# Shaping a minibinder against protein sleepless

How can a binder cover a surface that is both acidic and oily? At this site on protein sleepless from Meganyctiphanes norvegica, carboxylates lie among aromatic and aliphatic side chains, so burying the nonpolar groups risks cutting the charged ones off from water. Every structure and binding effect described here is computed, not measured.

The target sequence: MKLLLAVVVLVALMGQGKSLQCYYCTNNPISVGIPQDPNCGNTDYSTEDPSFIEEWSGFDGCLTRVYSDGKVERDGAFGNFDDGECDVGMFESTECFCHGDLCNIDLCEGCDA

The starting binder, 73 residues long: QRRLRRKYRRVIRSYPRFVYRLRKLAQDKDGDKEIEKFVKEFLKFVKRVTPDDPDFYKEMKKKVKELLKELRQ

A model of the two together, with the target as the first chain:
């Protein structure tokens, strides 16, 4: 019984080991529910501040959202998408997707389709 | 066929992110105004990307109304 429980916990932890880290910030003052970082729109964005990193097993990837005024949001992403895929988002934004920890570093500049 | 799947996929993919953010806003005592704004923008997005399917818009609006009832409980 103890061995079986340990195996179940390890399998559950191995599933949880697919948690994905995404940058998690915005420089858009009208955004709510996501932390403000004035540097979030930087072309070479990088931070080790845990306030601007969200890790969750529910993320399927990461995204960058660029609003029509050039403001930026970085967030976790859900669903199926290809690396670098672009899409239309809320608030007349463009979204681009990626897979991998902290992969959401670009500004969707290839998205003009 | 891909175009038809893409527009519905846009909404379906955006919905769990919308729910995630909405639940975070609902935990904030001052979040009601921002919830209303966020809901309006989501439904506007649904109408914009599926303009040829008013029944889908109505179903999404119904789902959002049910979610708002749950959050206010």
């Amino acid at each position: 019984m103890k061995l079986l429980l340990a195996v179940v916990v390890l399998v559950a932890l191995m599933g949880q080991g697919k948690s994905l880290q995404c940058y998690y910030c915005t420089n858009n003052p009208i955004s709510v529910g996501i932390p403000q970082d004035p540097n979030c729109g930087n072309t070479d964005y990088s931070t080790e501040d845990p306030s601007f990193i969200e890790e969750w097993s529910g993320f399927d990837g990461c995204l960058t959202r660029v609003y029509s005024d050039g403001k930026v949001e970085r967030d976790g992403a859900f669903g199926n998408f290809d690396d670098g895929e672009c899409d239309v988002g809320m608030f007349e934004s463009t979204e681009c997707f990626c897979h991998g920890d902290l992969c959401n570093i670009d500004l969707c500049e290839g998205c003009d389709a | 066929q891909r175009r038809l799947r893409r527009k519905y996929r846009r909404v379906i993919r955006s919905y769990p992110r919308f729910v995630y953010r909405l639940r975070k806003l609902a935990q904030d005592k001052d979040g009601d105004k921002e919830i209303e704004k966020f809901v309006k923008e989501f439904l506007k997005f649904v109408k914009r990307v599926t303009p040829d399917d008013p029944d889908f818009y109505k179903e999404m609006k119904k789902k959002v109304k049910e979610l708002l009832k749950e959050l206010r409980q």

Each step applies one or more mutations to the running best. At first this is the starting design, which has no reliably modelled position on the target.

## The binder's two helices

What happens when R13Y/R21E replaces two arginines in the first helix with an aromatic ring and an acid? The pair is predicted to destabilize the complex and is dropped. Neither version docks convincingly, so contacts cannot explain the loss.

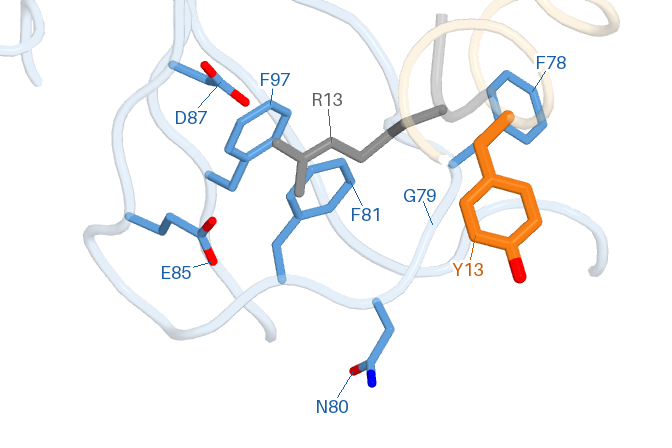
R13Y near target F78, N80, E85 and D87, with the old side chain gray, the new one orange and target residues blue. These views use one predicted model apiece and draw its polar contacts as dashes; a bond that most other predictions lack is treated as absent in the text.

How does R21E fare alone? It too ranks lower than the start. Placement remains uncertain, but reversing this charge is enough for a setback, plausibly because glutamate is a poor partner for an acidic surface.

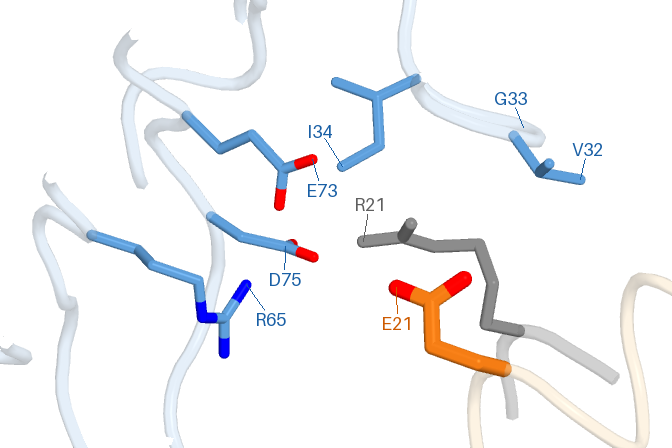
R21E with target V32, R65, E73 and D75.

What about Y20N/E41H, which removes a large ring from the first helix and an acid from the second? This step is computed to be unfavorable. With no trustworthy geometry, and both mutations made together, the cause stays open.

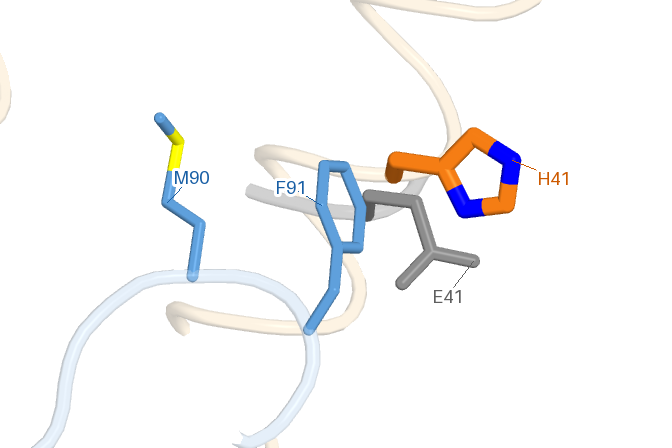
E41H with target M90 and F91.

Does it matter if R17K trades one positive side chain in the first helix for another? The mutation is predicted to diminish binding. Lysine keeps the charge and gives up the flat guanidinium group, but no dependable contacts show why that matters.

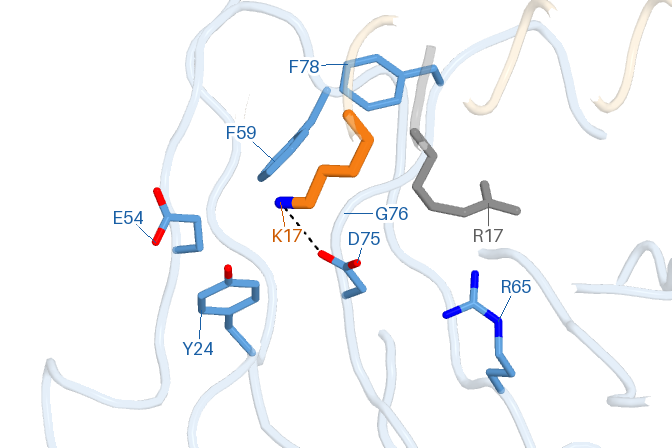
R17K with target F59, R65, D75 and F78.

What does E41Q/R48Y do by removing opposite charges from the second helix? It is predicted to be harmless, with no gain either. The binder still lacks a settled position, and the start remains the running best.

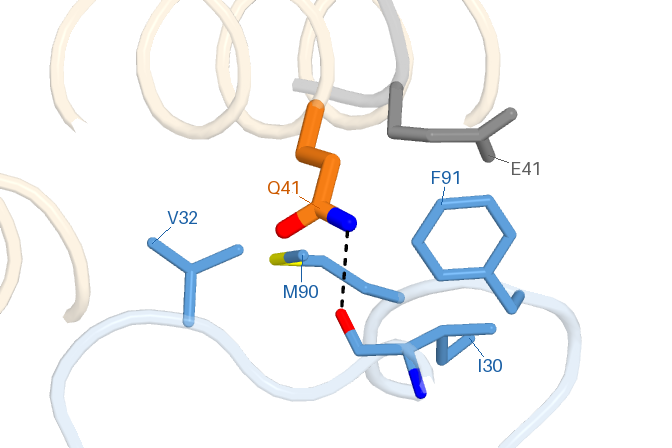
E41Q with target I30, V32, M90 and F91.

How does R10E, a charge reversal early in the first helix, compare? It ranks about level with the start and is not kept. The docking is again unresolved, though evidently not every arginine is as sensitive as binder R21.

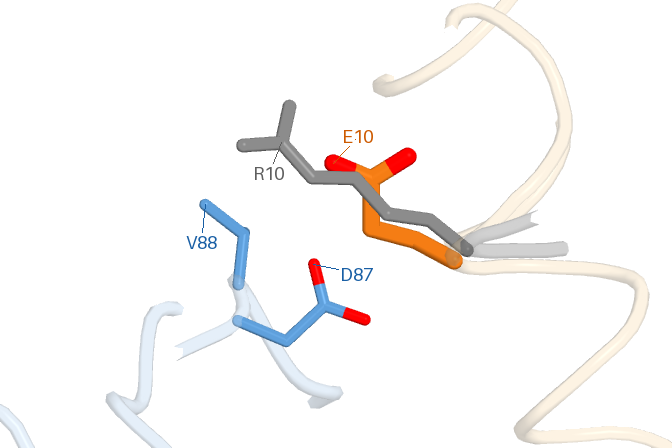
R10E with target D87 and V88.

What comes of R17H/K24R, placing an imidazole and a guanidinium on the first helix? Predicted binding is essentially unchanged. Neither residue has an identifiable partner before or after, and the pair is set aside.

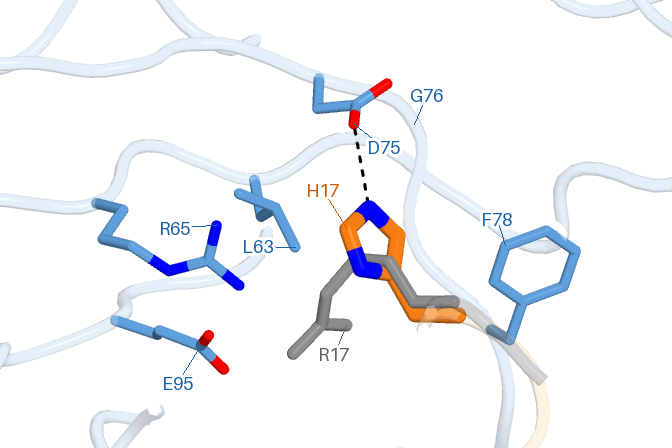
R17H with target L63, R65, F78 and E95.

## Around the target's nonpolar patches

What if F38L swaps a ring in the second helix for a branched aliphatic group? The mutation is computed to be neutral and is not adopted. The phenylalanine has no reliable contacts to compare, and the leucine only grazes target V32 and M90.

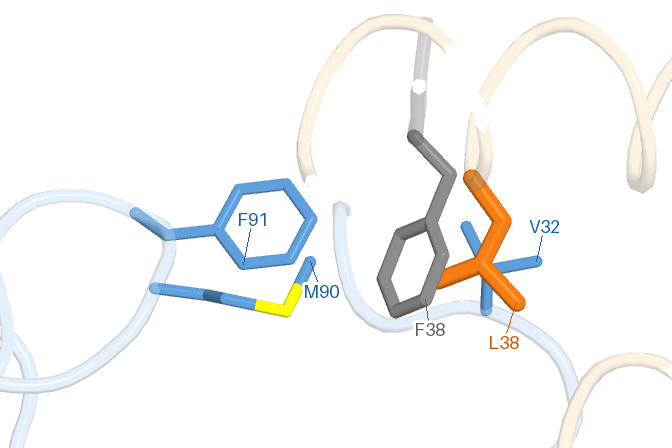
F38L with target V32, M90 and F91.

What does S14T do by adding a methyl group to the first helix? It is predicted to stabilize the complex and becomes the running best. Where the serine design had no clear placement, binder T14 rests against target M90. The methyl probably gives that flexible, oily side chain a better surface to lean on.

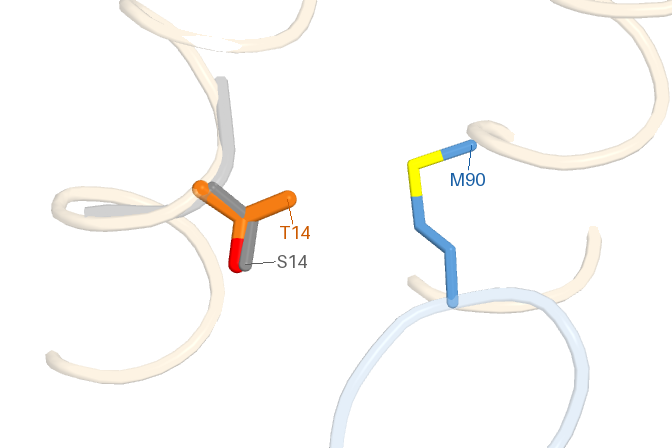
S14T with target M90.

How does Y20H, a smaller ring on the same helix, perform? It ranks about the same, so tyrosine stays. Binder Y20 hydrogen-bonds to target E54 and packs against E54, W56, F59 and F78. Histidine loses E54 but keeps the aromatic neighbors, while binder K37 leaves target V32. Ring packing may therefore matter more here than the hydrogen bond.

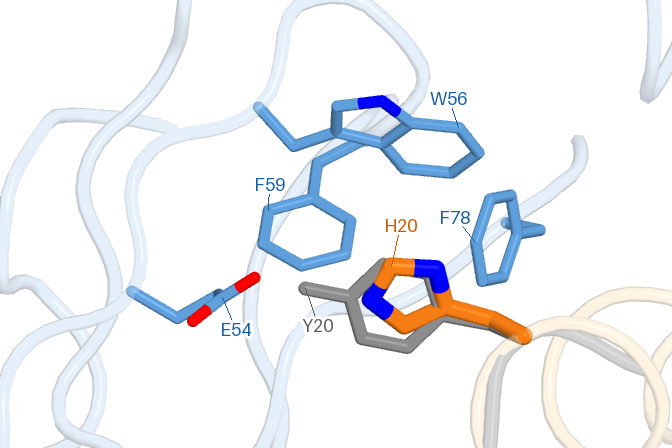
Y20H with target E54, W56, F59 and F78, the old binder laid onto the new pose.

What follows from D28M, which turns an acid in the binder's loop into a nonpolar chain? It is predicted to boost binding greatly and is carried forward. Aspartate had no lasting partner, whereas methionine lies against target V32, and binder F18 now meets target M90. Binder L25 loses target G33, and binder K37 and F38 lose V32. The gain despite those losses suggests that methionine covers the valine especially well, though shedding a negative charge may also help.

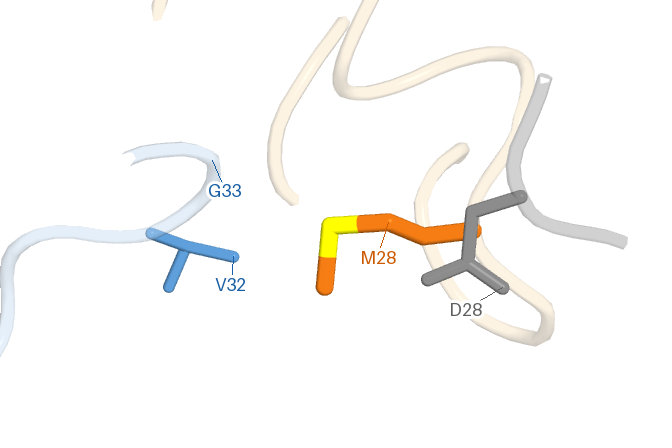
D28M with target V32 and G33.

What is the effect of F38Y, adding a hydroxyl in the second helix? It is computed to be favorable and joins the running best. Phenylalanine packed against target M90 and F91. Tyrosine gives up M90, keeps F91 and hydrogen-bonds to the backbone of V32, while binder R21 gains a hydrogen bond to target S31. Anchoring this target loop likely explains the benefit, and leucine, tried earlier, has no hydroxyl to offer.

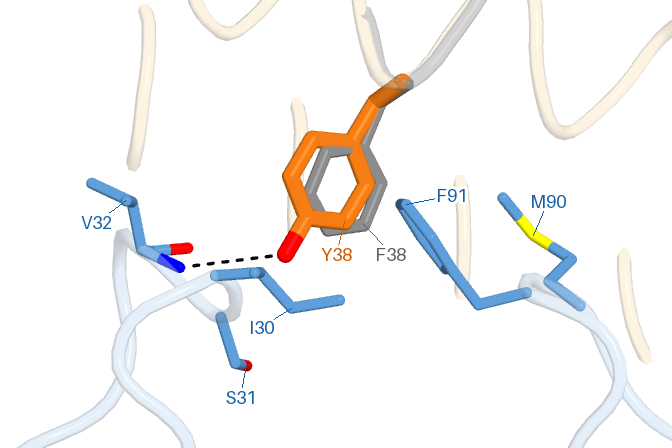
F38Y with target S31, V32, M90 and F91.

And E41D, which shortens a nearby acid by one carbon? It is predicted to be harmful and is rejected. Like glutamate, aspartate touches target F91, and it adds a hydrogen bond to that residue's backbone. However, the bonds from binder R21 to target S31 and from binder Y38 to the V32 backbone disappear. The new bond may come at the price of a poorer fit along that loop.

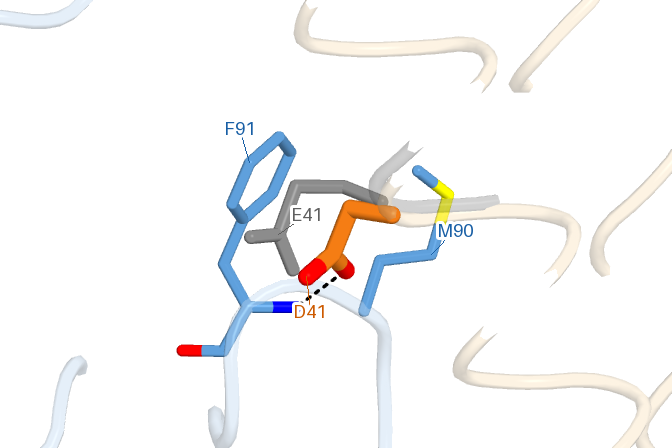
E41D with target M90 and F91.

## The binder's arginines and the target's strands

What results from R17S/R48K, shrinking an arginine on each helix? The computed effect is negligible, and the running best stands. Binder R17 packs against target L63 and F78 and forms a salt bridge with E95, but sits near the positive R65. Serine retains only F78. Binder R48 hydrogen-bonds to the target's G89 backbone, whereas lysine merely brushes E92. The bonds from binder R21 to S31 and Y38 to V32 also go. Relief of charge repulsion might offset these losses.

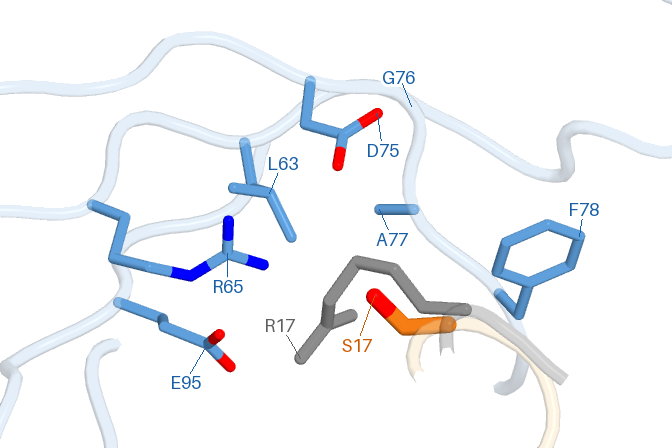
R17S with target L63, R65, F78 and E95.

How does the first helix respond to the two leucines of R13L/P16L? The pair is predicted to destabilize the complex severely and is discarded. Binder R13 forms salt bridges with target E85 and D87, hydrogen-bonds to the N80 backbone and packs against F97, while L13 only contacts G79. Binder position 16 touches target F78 either way. Binder R9 takes over the N80 bond, but binder R21 loses target S31, V32 and G33. Leaving the acids without R13 is a likely cause, although replacing proline could also reshape the helix.

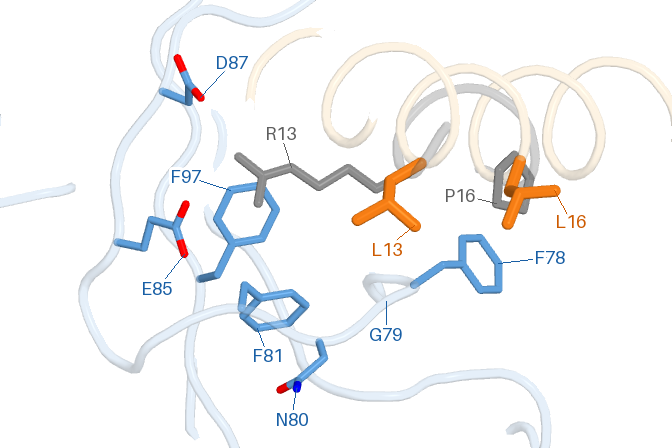
R13L/P16L with target F78, N80, E85, D87 and F97.

What about R6K, near the start of that helix? It makes no appreciable predicted difference and is not retained. The arginine has no persistent contact at this stage, and lysine just skims target D87, as expected at the edge of an interface.

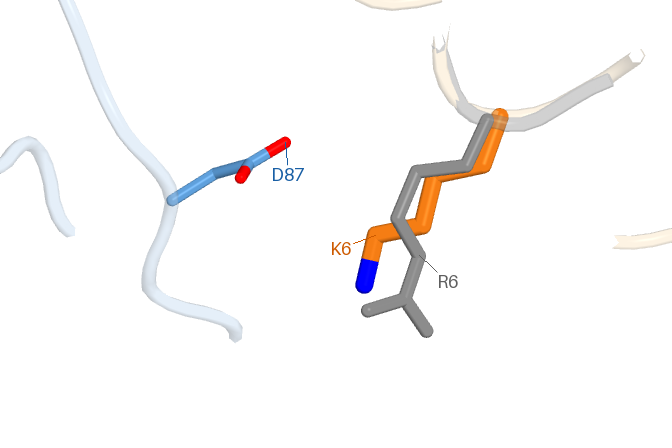
R6K with target D87.

What happens when R10N/R17G removes two positive charges from the first helix? The pair is predicted to be helpful and is kept. Binder R10 had a salt bridge with target D87 and packed against D87 and V88. Asparagine stays against D87 and hydrogen-bonds to it and to the V88 backbone. Binder G17 scarcely reaches target F78, giving up L63 and E95 but escaping R65. Either change could contribute, and neither is tested alone. Small size at position 17 is no guarantee, since the step with serine brought no gain.

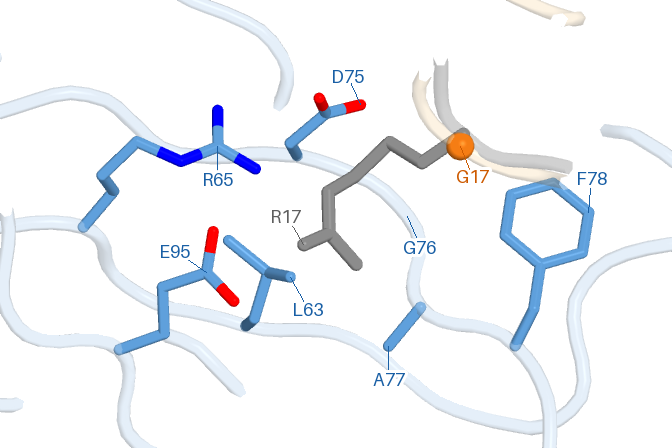
R17G with target L63, R65, F78 and E95.

## The whole interface

The overall best design carries R10N/S14T/R17G/D28M/F38Y. It ranks far higher than the start, and its interface is modelled with confidence.

Its sequence: QRRLRRKYRNVIRTYPGFVYRLRKLAQMKDGDKEIEKYVKEFLKFVKRVTPDDPDFYKEMKKKVKELLKELRQ

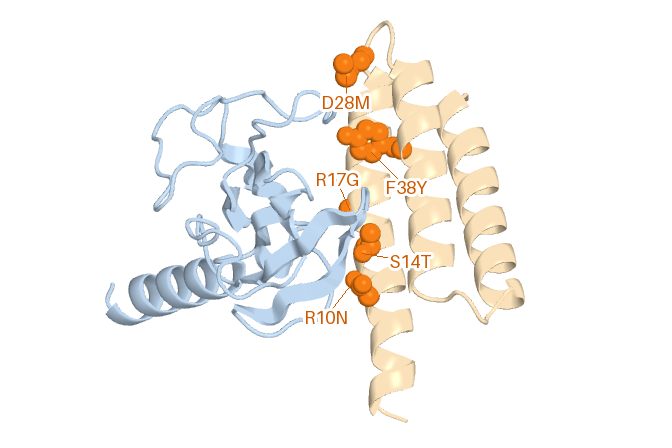
The final complex, with the target pale blue, the binder pale orange and side chains that differ from the start as orange spheres.

What does this target want from a binder? The predictions favor nonpolar cover for its V32 and M90. Binder M28, the largest single gain, joins L25 at V32, while T14, F18, F42 and F45 surround M90. A ring at binder position 20 suits target W56, F59 and F78. Tyrosine at 38 both packs against target F91 and bonds to the V32 backbone.

They also favor positive charge placed opposite the acids. Binder R13 pairs with target E85 and D87, R21 with E73 and D75, and K24 with E54. Charge is not needed everywhere: asparagine at binder position 10 and glycine at 17 do well together.

The changes to avoid, on these predictions, are glutamate at binder position 21, aspartate at 41 and leucines at 13 and 16 together. Lysine at 17 and the Y20N/E41H pair also fare poorly, though only on the uncertainly docked starting design. Judge each new contact along with what it displaces, because the modelled interface can gain a hydrogen bond in one place and still weaken overall.